Student: The target is the nascent polypeptide-associated complex protein from Aeropyrum pernix.

Target sequence: MLPVNPRDLEKMMRRLGIKVEQLSADEARIVLGSGETMVFRSPTVIVMRAKGQPPMVYLVGDYTVEKPREETAAEITEEDVALVAEQAGVSMEEARKALEESGGDIAEAILRLKGEE

Starting nanobody, numbered sequentially along the chain: QVQLVESGGGLVQPGGSLRLSCAASGFTSPISVDTWVRQAPGKGPEWIATILNEGTAAYDDSTKGRFTISRDNAKNTLYLQMTSLKPEDTALYYCAKLELTVEDGGLTSEAYRGPGTQVTVSS

Computed backbone of the complex, before any changes:
């Protein structure tokens, strides 16, 4: 096994159109097909390019996995619950359940509650 | 205890084919640039082909279309498939690996080569 002089390797890479860059980043996020997000804090980013080819990017560092922000049936607010309860003539608890079942759709929740009467 | 060992060289007639292998061991970084280089007697080194970790390859014009670089990551083995060999392809062929390591906010690199395997193209 013989070491290679870094200058010779750099010349070889240039001749073959290979470039390696290091970037610093405050954050990197990868949104996965599952909806989860990998979050890297202050990763080292390495970009490798080859002539005529798409670049390759390496993210080096620790990450955490964030699940999609859970909105209880489309961000149901207390104002929404109060509106449904008032319009349908039901308790706040009943209105909340209807909103959750309706994906946060106020009009649907009200109609659902009134149809039950 | 990193190691690179080439094999597959030999004597072949013009127009023939050879497949060179480079077995790598002891490397721990997932980030590398792997290349084939050749050197004929009395000449300087000539870079043939380079492959990135994820399979992006680049070739020198002199061998483009005749030589193909590939890698089997499960076997840690680099390959050079050579076809349509010519007498001017006669040389010592060796693999070289640039290993990139990220430590404490810095990128460091080390480069290694194997001892090589002889390819002789002659009638």
């Amino acid at each position: 096994m013989l070491p290679v002089n870094p200058r010779d390797l750099e010349k070889m890479m240039r001749r073959l159109g290979i470039k390696v860059e290091q970037l610093s980043a405050d954050e990197a996020r990868i949104v996965l097909g599952s909806g989860e997000t990998m979050v890297f804090r202050s990763p080292t980013v390495i970009v490798m390019r080859a002539k005529g080819q798409p670049p390759m990017v390496y993210l080096v560092g620790d990450y955490t996995v964030e699940k999609p922000r859970e909105e209880t049936a489309a961000e149901i607010t207390e104002e929404d619950v109060a509106l449904v309860a008032e319009q349908a003539g039901v308790s706040m608890e009943e209105a909340r359940k209807a909103l959750e079942e309706s994906g946060g759709d106020i009009a649907e929740a009200i109609l659902r509650l009134k149809g039950e009467e | 205890q990193v190691q690179l060992v080439e094999s597959g060289g030999g004597l072949v007639q013009p127009g023939g084919s050879l497949r060179l292998s480079c077995a790598a061991s002891g490397f721990t970084s997932p980030i590398s640039v792997d290349t084939w280089v050749r050197q004929a007697p009395g000449k300087g080194p000539e870079w043939i082909a380079t492959i990135l970790n994820e399979g992006t390859a680049a070739y020198d014009d002199s061998t483009k279309g005749r030589f193909t670089i590939s890698r089997d990551n499960a076997k840690n083995t680099l390959y050079l498939q050579m076809t349509s060999l010519k007498p001017e392809d006669t040389a010592l062929y060796y693999c070289a690996k640039l290993e990139l390591t990220v430590e404490d906010g810095g990128l460091t690199s080390e480069a290694y080569r194997g001892p090589g395997t002889q390819v002789t193209v002659s009638s």

Tutor: All structures and binding effects here are computed, and only experiments could confirm them.

Student: What does the first trial, V33I in the binder's CDR1, do?

Tutor: Predicted affinity is about the same, so the starting design remains the reference, our best so far. Valine and isoleucine both rest against the target's M48, and the extra carbon finds no new partner.

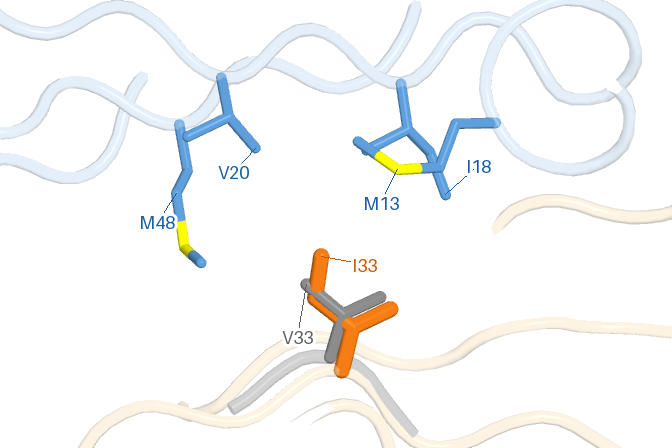
V33I near target M13, I18, V20 and M48, with the old side chain gray, the new one orange and target residues blue. Throughout, dashed lines are the polar contacts of just the one model drawn; the text counts only contacts that most of the models share.

Student: And N53W, in CDR2?

Tutor: It gives lower predicted affinity. The asparagine lies against target Y58, but the tryptophan variant cannot be placed reliably on the target, leaving the cause unclear.

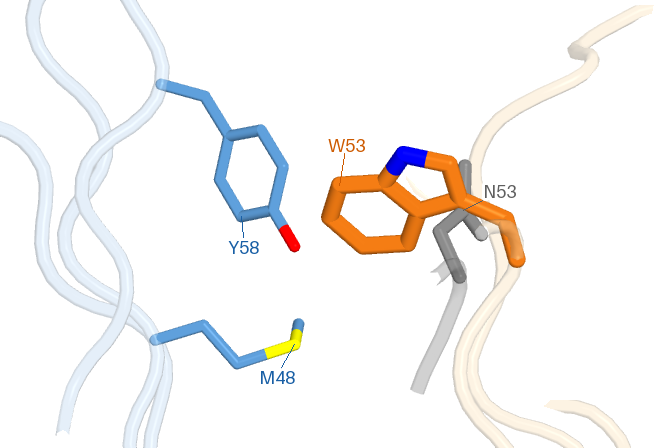
N53W with target M48 and Y58.

Student: What about L98P and A111Y together in CDR3?

Tutor: Predicted affinity is lower. In the reference, binder L98 touches the target's helical L9 and M13, while binder A111 meets target V4 and forms a backbone hydrogen bond with it. Proline might distort the loop, or tyrosine might crowd that pairing, but the modelled complex is uncertain and neither substitution can be singled out.

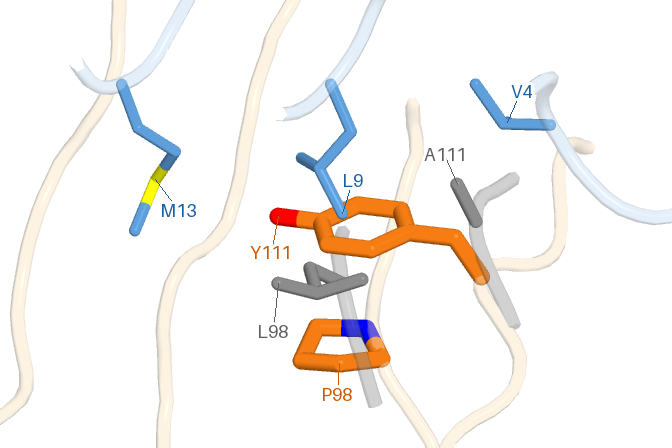
L98P and A111Y with target V4, L9 and M13.

Student: How do N53S and A57P fare in CDR2?

Tutor: They leave predicted affinity essentially unchanged. Serine replaces the packing against target Y58 with a hydrogen bond to it, perhaps an even trade. Binder position 57 only grazes target Q53, whether alanine or proline.

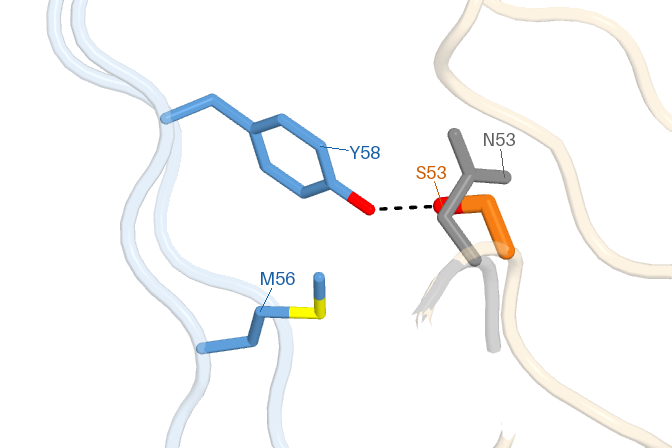
N53S with target M56 and Y58.

Student: What happens with N53P?

Tutor: Predicted affinity holds level, and the start is still the reference. Proline keeps the contact with target Y58 and also reaches M48, but that added nonpolar contact brings no evident benefit.

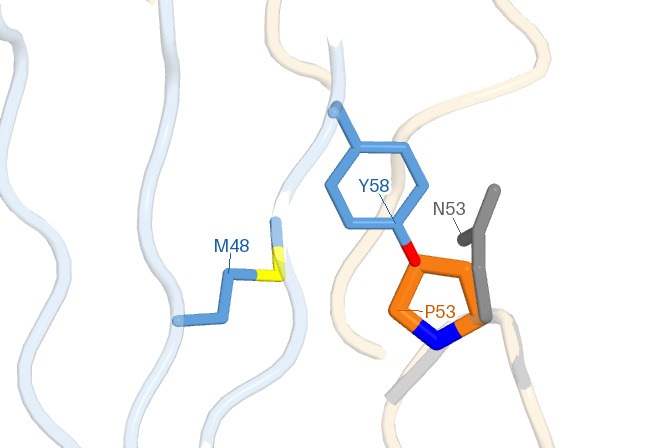
N53P with target M48 and Y58.

Student: Suppose N53P comes with L100F, in CDR3.

Tutor: Then predicted affinity is slightly higher, and this pair enters the reference. Proline again meets target M48 and Y58. Where leucine only brushes the target's V20 and M48, the larger phenylalanine settles against both strand residues. Since N53P alone makes no difference, the gain probably comes from the ring covering this hydrophobic patch.

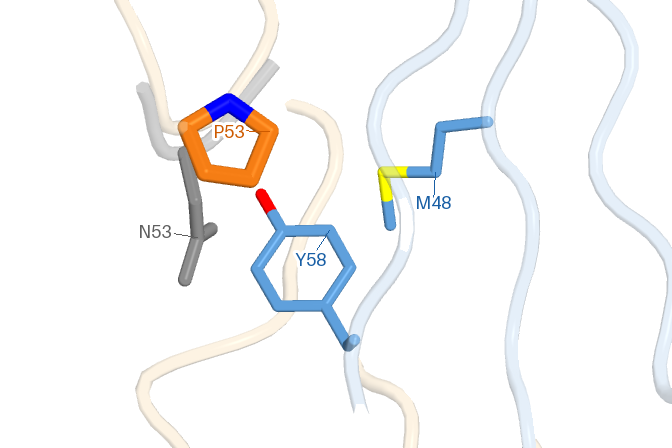
N53P, paired here with L100F, beside target M48 and Y58.

Student: From that reference, what does P53E do?

Tutor: There is no appreciable change in predicted affinity, so proline stays. Glutamate gives up packing against target M48 and Y58 and hydrogen-bonds to Y58 instead. That tyrosine, with its ring and hydroxyl, seems to accept either kind of partner.

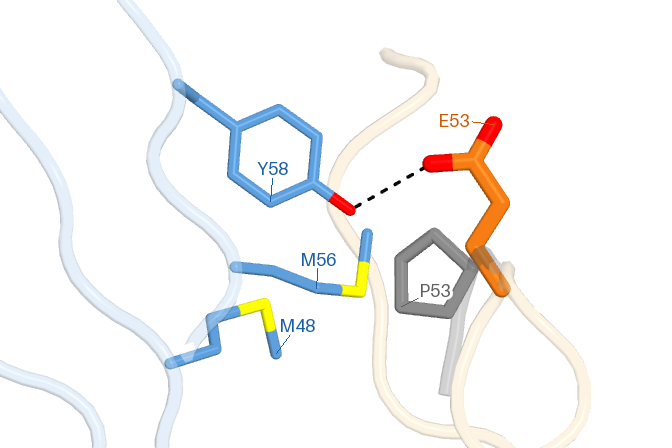
P53E with target M48, M56 and Y58.

Student: And F100V?

Tutor: Predicted affinity is lower with valine. There is no trustworthy structure for this variant, but valine is probably too short to cover target V20 and M48 as phenylalanine does. That would fit leucine's marginal reach from the same position.

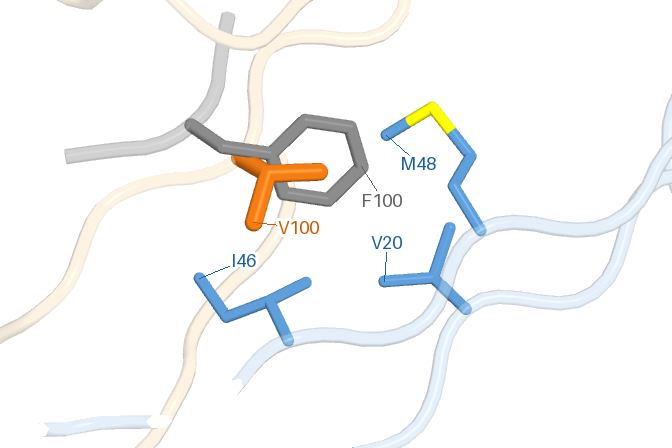
F100V with target V20, I46 and M48.

Student: What comes of L52M in CDR2 with K97R in CDR3?

Tutor: The pair roughly matches the reference in predicted affinity and is not kept. Binder position 52 moves from target I18 to M48 and M56, exchanging one hydrophobic surface for another. At binder position 97, lysine and arginine alike merely skim target L9.

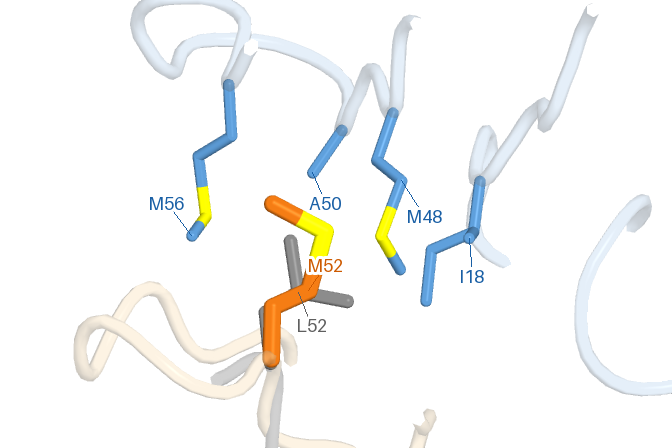
L52M with target I18, M48, A50 and M56.

Student: How about P53W?

Tutor: Predicted affinity is about the same, and the reference stands. Tryptophan adds target V20 and I46 to proline's partners, M48 and Y58, but the binder shifts and its F100 loses target M48, so gains and losses may cancel. Tryptophan here gives lower predicted affinity in the starting design, which has L100, so its effect appears to depend on context.

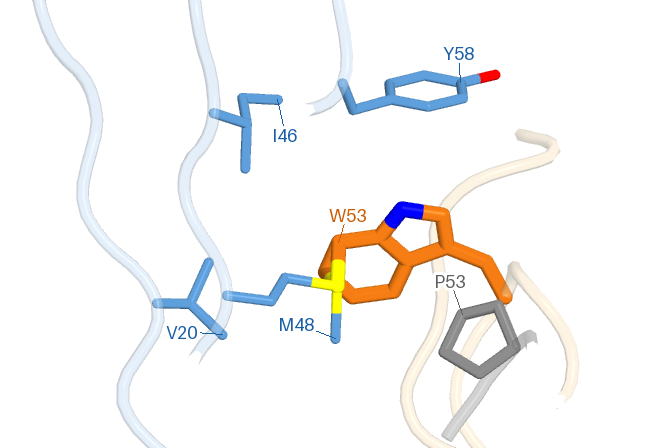
P53W with target V20, I46, M48 and Y58.

Student: What do L107H and Y112M do in CDR3?

Tutor: Together they make little difference to predicted affinity, and neither is carried forward. Histidine keeps leucine's contact with target Q22, loses I46, and both touches and hydrogen-bonds to T44. Methionine keeps tyrosine's contact with target M1 and adds P3. The partly polar surface around target Q22 and T44 may explain why histidine is tolerated.

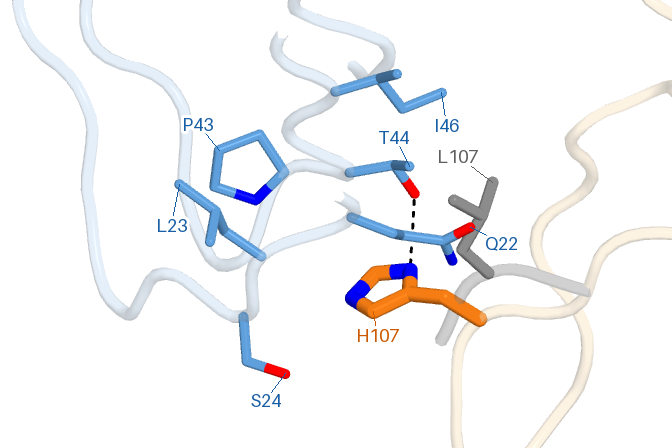
L107H with target residues including Q22, T44 and I46.

Student: And the CDR2 substitution E54N?

Tutor: Predicted affinity is higher, making this the new reference. Both side chains lie against target M56. Elsewhere, binder P53 gains that same methionine, while binder R113 loses its backbone hydrogen bond to target L2. A neutral amide may suit a nonpolar neighbor better than a charged carboxylate, which is costly to shield from water, but the contacts alone do not explain the gain.

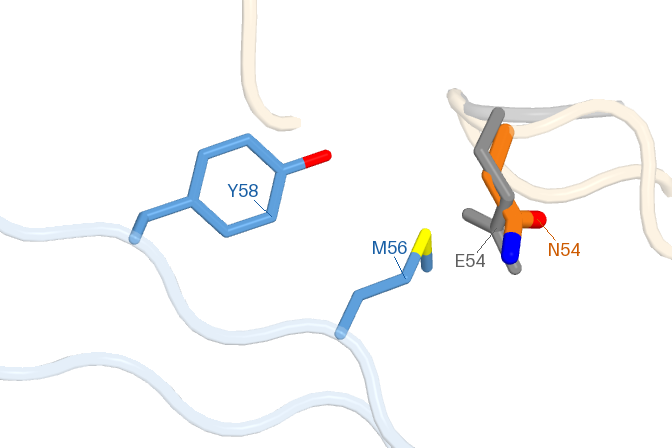
E54N with target M56 and Y58.

Student: What does V33I do on this reference?

Tutor: This time predicted affinity is lower, so valine stays. Here valine touches target M13, and isoleucine extends to V20 and M48 as well. However, binder L98 loses target M13, and binder L52 loses target M56. With binder F100 now on the same patch, bulk that the starting design tolerates may displace its neighbors.

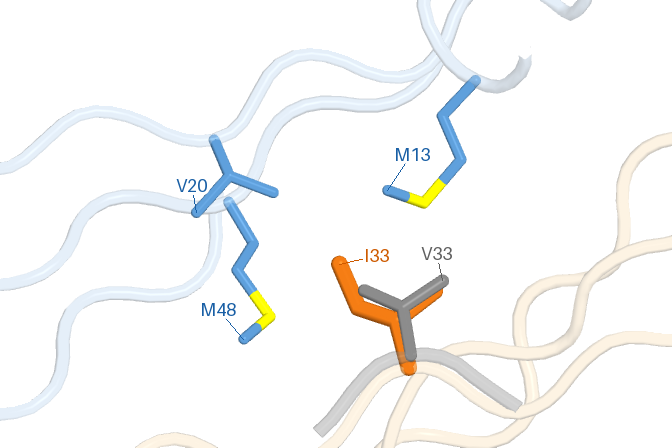
V33I with target M13, V20 and M48.

Student: What about A58F, in CDR2?

Tutor: It yields higher predicted affinity and joins the reference. Alanine scarcely reaches target L16 and I18, whereas phenylalanine packs against both. Binder T50 also gains target M12 and L16, though a few other contacts drop away. The ring plausibly fills unused space over a hydrophobic surface where the target's helix gives way to a strand.

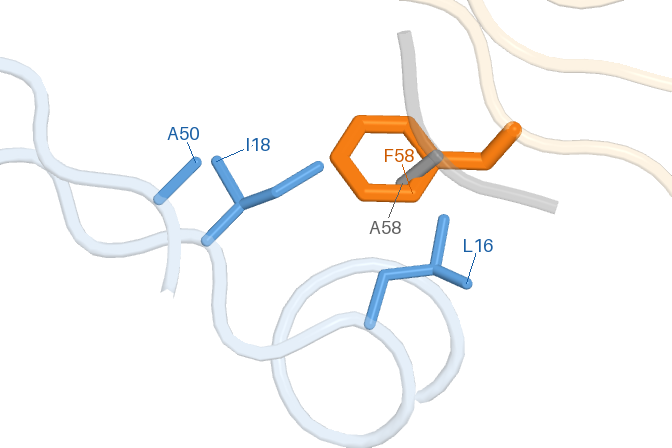
A58F with target L16, I18 and A50.

Student: Which design comes out best overall?

Tutor: The one carrying N53P, E54N, A58F and L100F. Its predicted affinity is far higher than the start's, with moderate confidence in the modelled interface.

Its sequence: QVQLVESGGGLVQPGGSLRLSCAASGFTSPISVDTWVRQAPGKGPEWIATILPNGTAFYDDSTKGRFTISRDNAKNTLYLQMTSLKPEDTALYYCAKLEFTVEDGGLTSEAYRGPGTQVTVSS

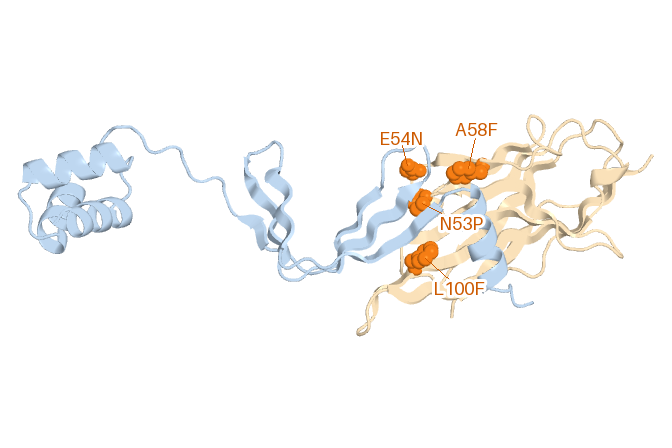
The whole final complex, with the target pale blue, the binder pale orange and side chains that differ from the start as orange spheres.

Student: So what does this target want from a binder?

Tutor: The predictions favor hydrophobic coverage of its methionine-rich helix and strands. Aromatic rings help where smaller side chains fall short: binder F58 on target L16 and I18, and binder F100 on target M13 and V20 in the final model. Beside target M56, they favor neutral asparagine over glutamate at binder position 54.

Around these, binder W47, T50 and L98 cover the helix, binder I31, L52, V102 and L107 cover the strands, and binder A111 and R113 hold the target's N-terminal segment. Binder position 53 accepts varied chemistry, although tryptophan is risky there.

The predictions argue against shrinking binder position 100 to valine, enlarging V33 once its surroundings are filled, or combining L98P with A111Y. Extra contacts seem to pay when they fill open hydrophobic space, and much less when they compete with a neighbor for it.